# Antibody Fv designs against thiopurine S-methyltransferase

The target is thiopurine S-methyltransferase from Halochromatium salexigens.

Target sequence: MGLYRAGKRESLPRDVRHLAKLLPDGVRSLLITLEYDQSRMKGPPFSVAEREVRTLFEPSFQVETLSVFDALAESPRFRARGLEALSERIYRLQRCARTP

Starting Fv, with VH and VL each numbered sequentially: VH: EVQLVESGGGLVQPGGSLRLSCAASGFTFSRFFIHWVRQAPGKGLEWVAYIWPVVGKTYYADSVKGRFTISADTSKNTAYLQMNSLRAEDTAVYYCARSPPYGYDGASDYWGQGTLVTVSS VL: DIQMTQSPSSLSASVGDRVTITCRASQSIDNLLAWYQQKPGKAPKLLIYSATDLESGVPSRFSGSRSGTDFTLTISSLQPEDFATYYCQQYYSTPLTFGQGTKVEIK

All structures and binding effects described here are predicted by computation, and none has been measured.

## VL L32D

With VL L32D, the design ranks higher than the starting Fv. The leucine in CDR-L1 only grazes target R5, whereas the aspartate forms a salt bridge with target K8. An acid probably suits this basic loop better than a hydrophobic side chain with little to rest against. This design becomes the reference, the best so far and the base for further replacements.

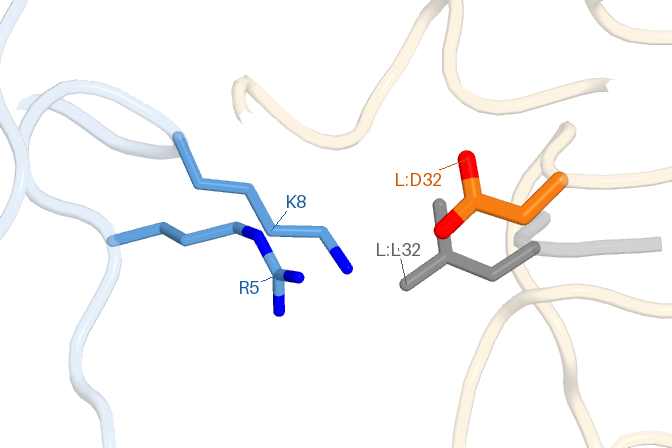
VL L32D beside target R5 and K8, with the old side chain in gray, the new one in orange and target residues in blue. Dashes in these pictures mark polar contacts in a single prediction; the text counts only contacts that most of the models share.

## VH P101I

VH P101I is predicted to bind far worse than the reference. The CDR-H3 proline packs against target I32 and E88, and its backbone hydrogen-bonds to target R5. Isoleucine keeps only the I32 contact. Elsewhere, VH V54 loses target I90 while VH W52 gains target L30. The proline ring may hold the loop in a shape that fits this surface, and it stays.

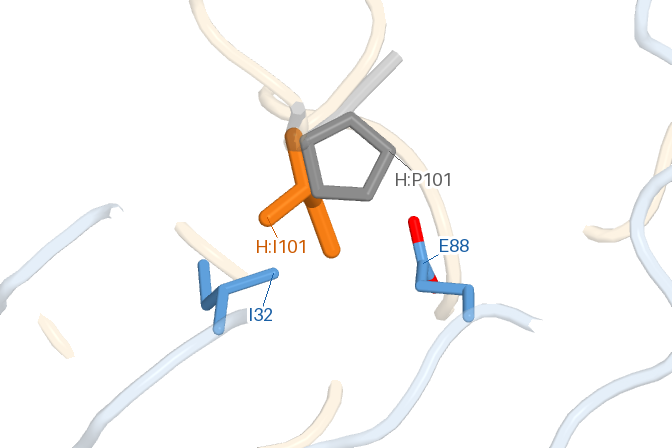
VH P101I with target I32 and E88.

## VH Y102W

The VH Y102W design ranks about level with the reference. Tyrosine at this CDR-H3 position lies against target L34 and F78. Tryptophan keeps L34, trades F78 for target R5, I32 and T33, and hydrogen-bonds to target E88. The site appears to accommodate a larger ring without rewarding it, so the tyrosine is retained.

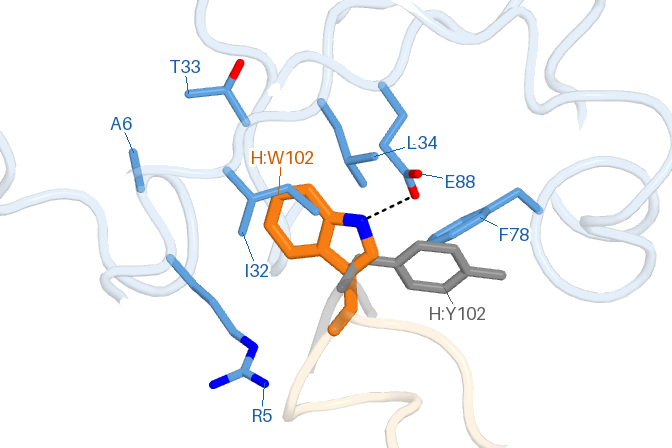
VH Y102W among target R5, A6, I32, T33, L34, F78 and E88.

## VL Y49D

VL Y49D gives a better predicted binder. The framework tyrosine packs against target R77, and the aspartate forms a salt bridge with it instead. CDR-H3 also gains contacts: VH Y102 with target A6, and VH Y104 with target M41 and R77. The benefit may come from charge pairing, from the loop settling differently, or both. This design is the new reference.

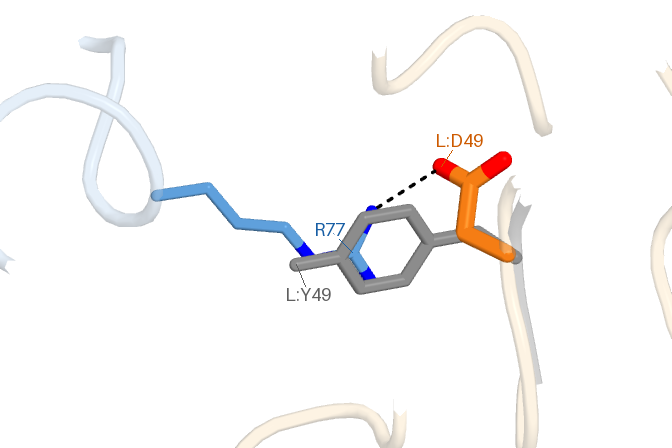
VL Y49D next to target R77.

## VH S30R and Y104L

Together, VH S30R and Y104L rank higher than the reference. In CDR-H1, serine hardly reaches target F69, while the longer arginine packs against it. In CDR-H3, leucine preserves the tyrosine's packing on target P45, R77, F78 and R81, but gives up target M41 and a hydrogen bond to R81. That bond therefore seems dispensable. Neither replacement is tested alone, so the gain belongs to the pair, and both enter the reference.

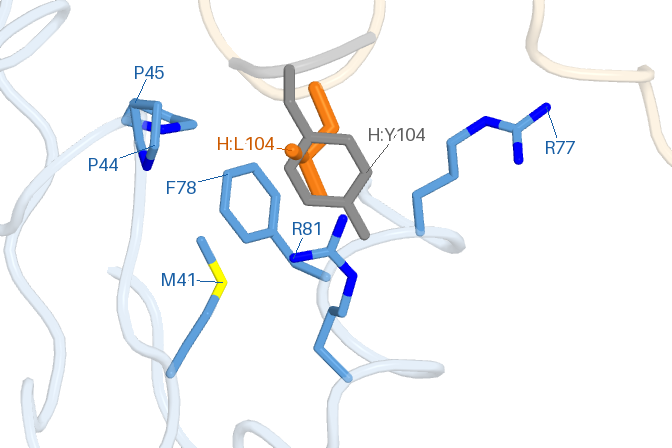
VH Y104L with target M41, P44, P45, R77, F78 and R81.

## VH G103F and D105T

Combining VH G103F and D105T in CDR-H3 makes a much poorer predicted binder. Phenylalanine packs on target R5 and P45, where glycine makes only glancing contacts. Threonine, however, loses the aspartate's salt bridge to target R77 and finds no stable partner. The backbone bond from VH P101 to target R5 also disappears. The lost charge, a distorted loop or both could be responsible, and neither replacement is kept.

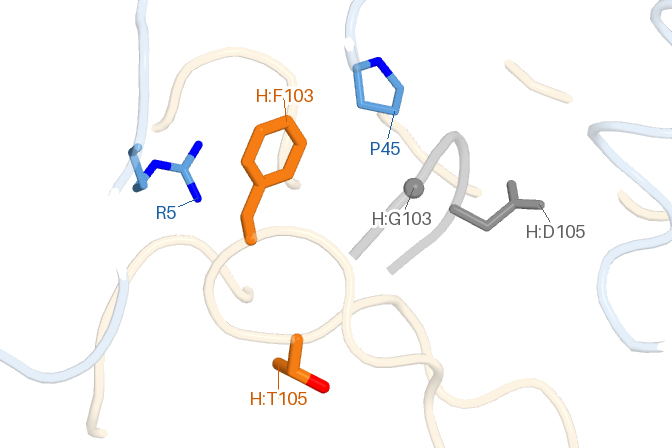
VH G103F and D105T near target R5 and P45, with the old binder laid onto the new pose.

## VH K57L

Predicted binding is essentially unchanged by VH K57L. The CDR-H2 lysine hydrogen-bonds to the backbone of target M1. Leucine instead packs against target L3 and L30, and VH Y59 takes over the bond to M1. This compensation may explain the even result. The reference keeps its lysine.

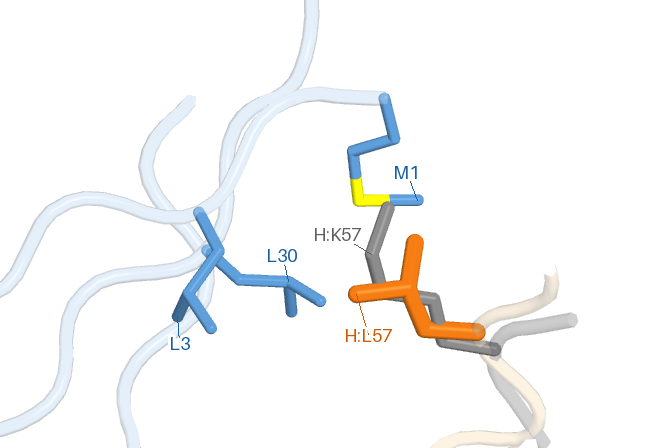
VH K57L with target M1, L3 and L30.

## VL E55D

VL E55D ranks about the same as the reference. The CDR-L2 glutamate forms a salt bridge with target R77, which the shorter aspartate scarcely reaches. A new bridge between VL D30 and target R9 may offset the loss, or other acids near R77 may suffice. The glutamate stays.

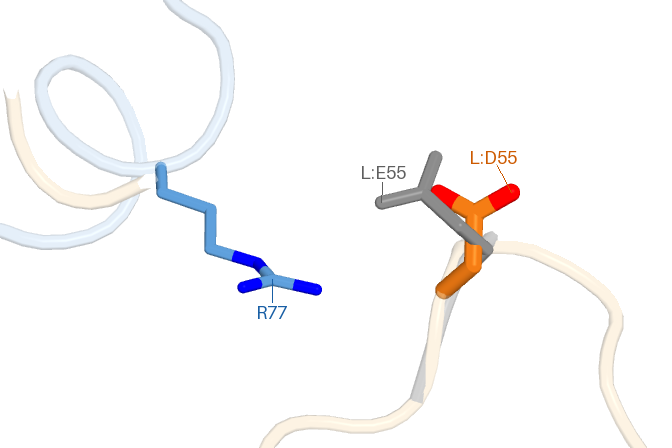
VL E55D beside target R77.

## VH P101L and G103D

The design carrying VH P101L and G103D ranks far lower. Leucine retains the proline's backbone bond to target R5 and its packing on target I32, and aspartate adds a salt bridge to target K8. The losses lie in other loops: VH V54 leaves target F69 and I90, and VH R31 no longer packs on target E88. Replacing a rigid proline and a flexible glycine may reshape CDR-H3 enough to shift the whole Fv. The pair is dropped.

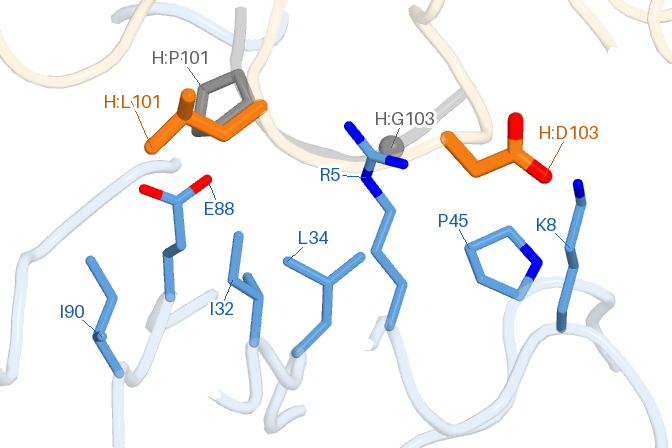
VH P101L and G103D among target R5, K8, I32, L34, P45, E88 and I90.

## VH F33R and P101A

With VH F33R and P101A, the Fv is predicted to bind far worse. In the reference, the CDR-H1 phenylalanine lightly brushes target L3 and R5, and the proline contacts target R5 and I32. The new design has no reliable modelled pose, so its contacts cannot explain the result. A positive charge near R5 and the loss of the proline ring are both plausible causes. The reference stands.

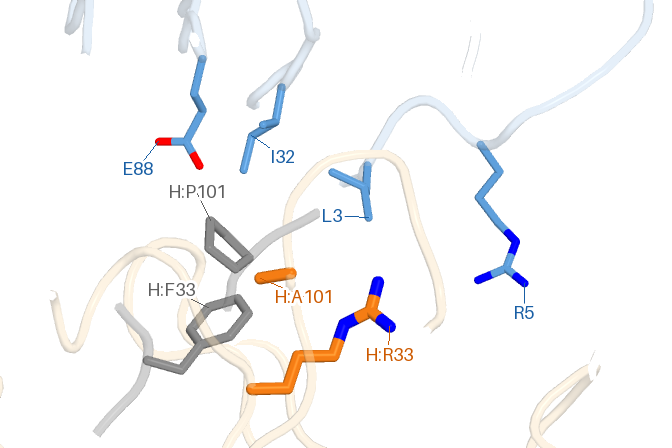
VH P101A and F33R with target L3, R5, I32 and E88.

## VH D105L

VH D105L on its own ranks far below the reference. Aspartate packs against target R77 and pairs with its charge, while leucine makes no lasting target contact. VH Y102 also shifts from target R5 and A6 toward target S75 and F78. Since threonine loses R77 too, the salt bridge probably helps anchor CDR-H3. The aspartate is retained.

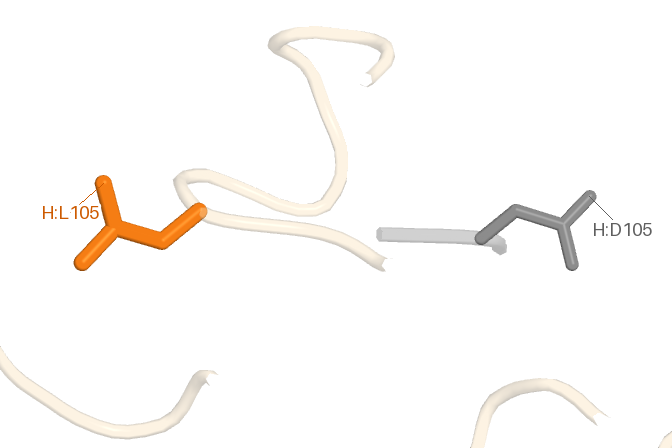
VH D105L, with the old binder laid onto the new pose and no target residue close enough to be drawn.

## VH F27D and G103S

A much poorer predicted binder results from VH F27D with G103S. The CDR-H1 phenylalanine only skims target E74, and aspartate puts a like charge close to it. The neighboring VH T28 loses its backbone bond to E74, consistent with repulsion. Serine at VH 103 merely grazes target R5, while VH Y102 loses its bond to the target K8 backbone and VH L104 leaves target R77. Either replacement could do the damage, and neither is carried forward.

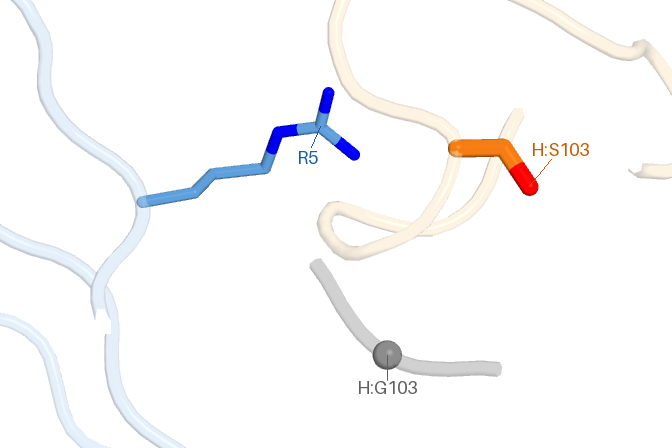
VH G103S near target R5, with the old binder laid onto the new pose.

## VH R30D and V54S

Pairing VH R30D with V54S ranks far lower than the reference. The arginine packs on target F69, and the CDR-H2 valine on target F69 and I90. No dependable pose emerges for the new design. Short polar side chains probably cover this hydrophobic patch poorly, though their separate effects are unknown. Both original residues stay.

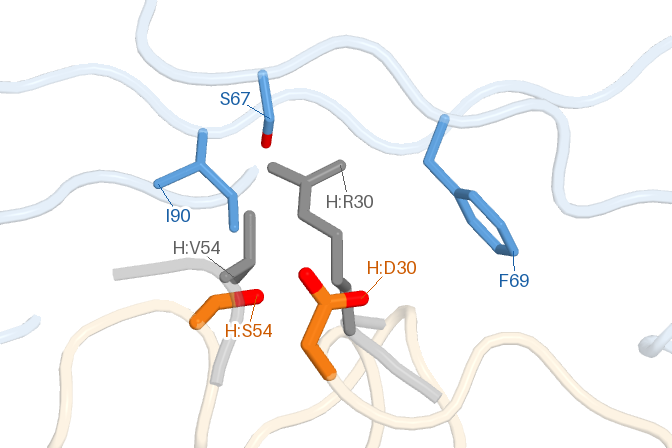
VH V54S and R30D with target S67, F69 and I90.

## VH R31N

The VH R31N design is predicted to bind much worse. This CDR-H1 arginine forms salt bridges with target E74 and E88 and packs against target F69, A71 and E88. Asparagine keeps only F69, which VH R30 and V54 both lose. The site appears to need arginine's reach and positive charge, so the reference is unchanged.

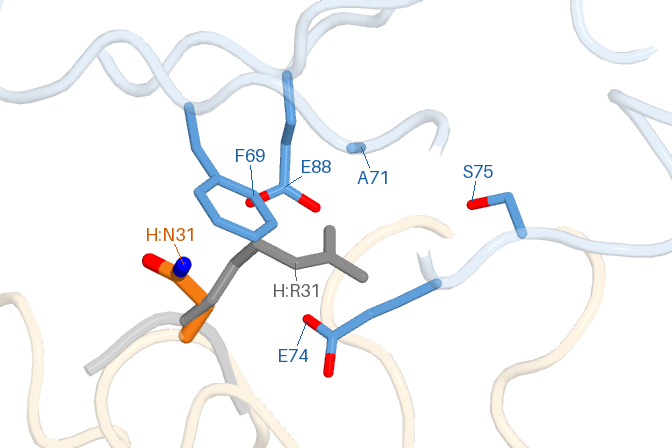
VH R31N among target F69, A71, E74, S75 and E88.

## VH Y102F

VH Y102F ranks neither clearly higher nor lower. In the current reference, tyrosine packs on target R5, A6, I32, T33, L34 and P45, and hydrogen-bonds to the backbone of target A6 and K8. Phenylalanine loses those bonds but keeps the packing and extends it to K8, while VL D30 gains a salt bridge to target R9. The ring seems to matter more than the hydroxyl. The tyrosine stays.

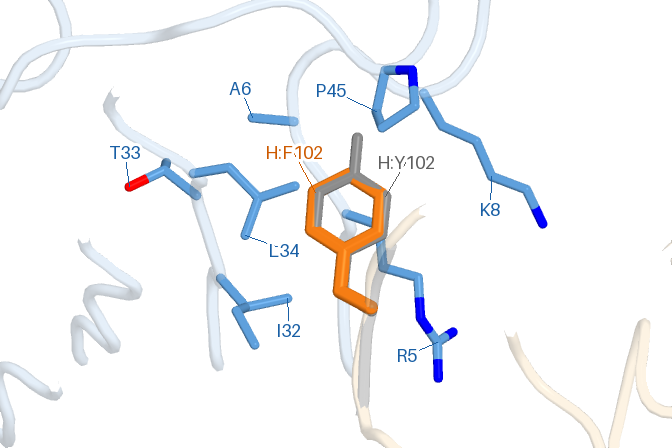
VH Y102F with target R5, A6, K8, I32, T33, L34 and P45.

## VH Y102N

VH Y102N is a poorer predicted binder than the reference. Of the tyrosine's contacts, asparagine retains only target L34, and VH L104 also loses target R77. With tryptophan and phenylalanine both tolerated, this suggests that the site needs a large ring to fill it. The replacement is not kept.

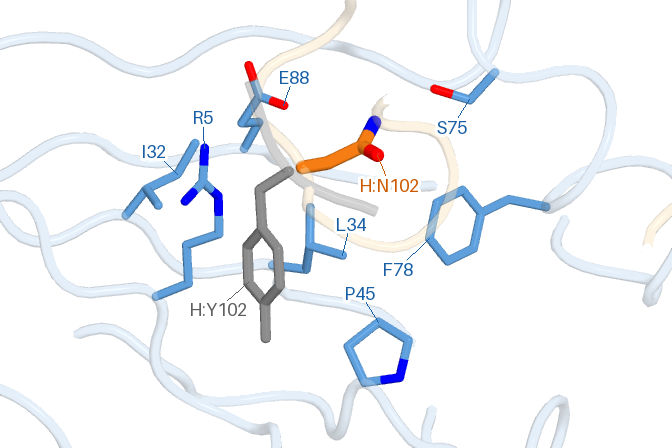
VH Y102N among target R5, I32, L34, P45, S75, F78 and E88.

## The final design

The best design combines VL L32D and Y49D with VH S30R and Y104L. It ranks far higher than the starting Fv, and its interface is predicted with confidence.

Final sequence: VH: EVQLVESGGGLVQPGGSLRLSCAASGFTFRRFFIHWVRQAPGKGLEWVAYIWPVVGKTYYADSVKGRFTISADTSKNTAYLQMNSLRAEDTAVYYCARSPPYGLDGASDYWGQGTLVTVSS VL: DIQMTQSPSSLSASVGDRVTITCRASQSIDNDLAWYQQKPGKAPKLLIDSATDLESGVPSRFSGSRSGTDFTLTISSLQPEDFATYYCQQYYSTPLTFGQGTKVEIK

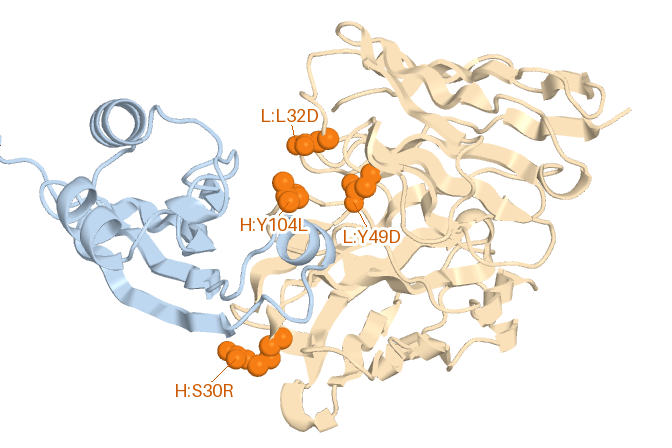
The final complex, with the target in pale blue, the binder in pale orange and side chains that differ from the start as orange spheres.

## What this target wants from a binder

The predictions favor matching the target's charges: arginine at VH 31 for target E74 and E88, aspartate at VH 105 for target R77, and aspartate at VL 32 for target K8. Aspartate is also preferred to tyrosine at VL 49, although its bridge to R77 does not appear in the final model. There, VL D53, L54 and E55 contact that arginine.

For packing, the predictions favor an aromatic ring at VH 102 against target I32 and L34, with proline beside it at VH 101. VH W52, V54 and V55 cover the hydrophobic surface of target L3, L30, F69 and I90. VH R30 on target F69 and VH L104 near target P45 and F78 are supported as a pair. VH 57 and VL 55 tolerate the replacements tried.

The predictions argue against replacing VH P101, removing the charge at VH 31 or 105, or putting a small polar residue at VH 102. Evidence from paired replacements alone also suggests keeping VH G103 and F33, avoiding an acid beside target E74, and avoiding short polar side chains over target F69 and I90.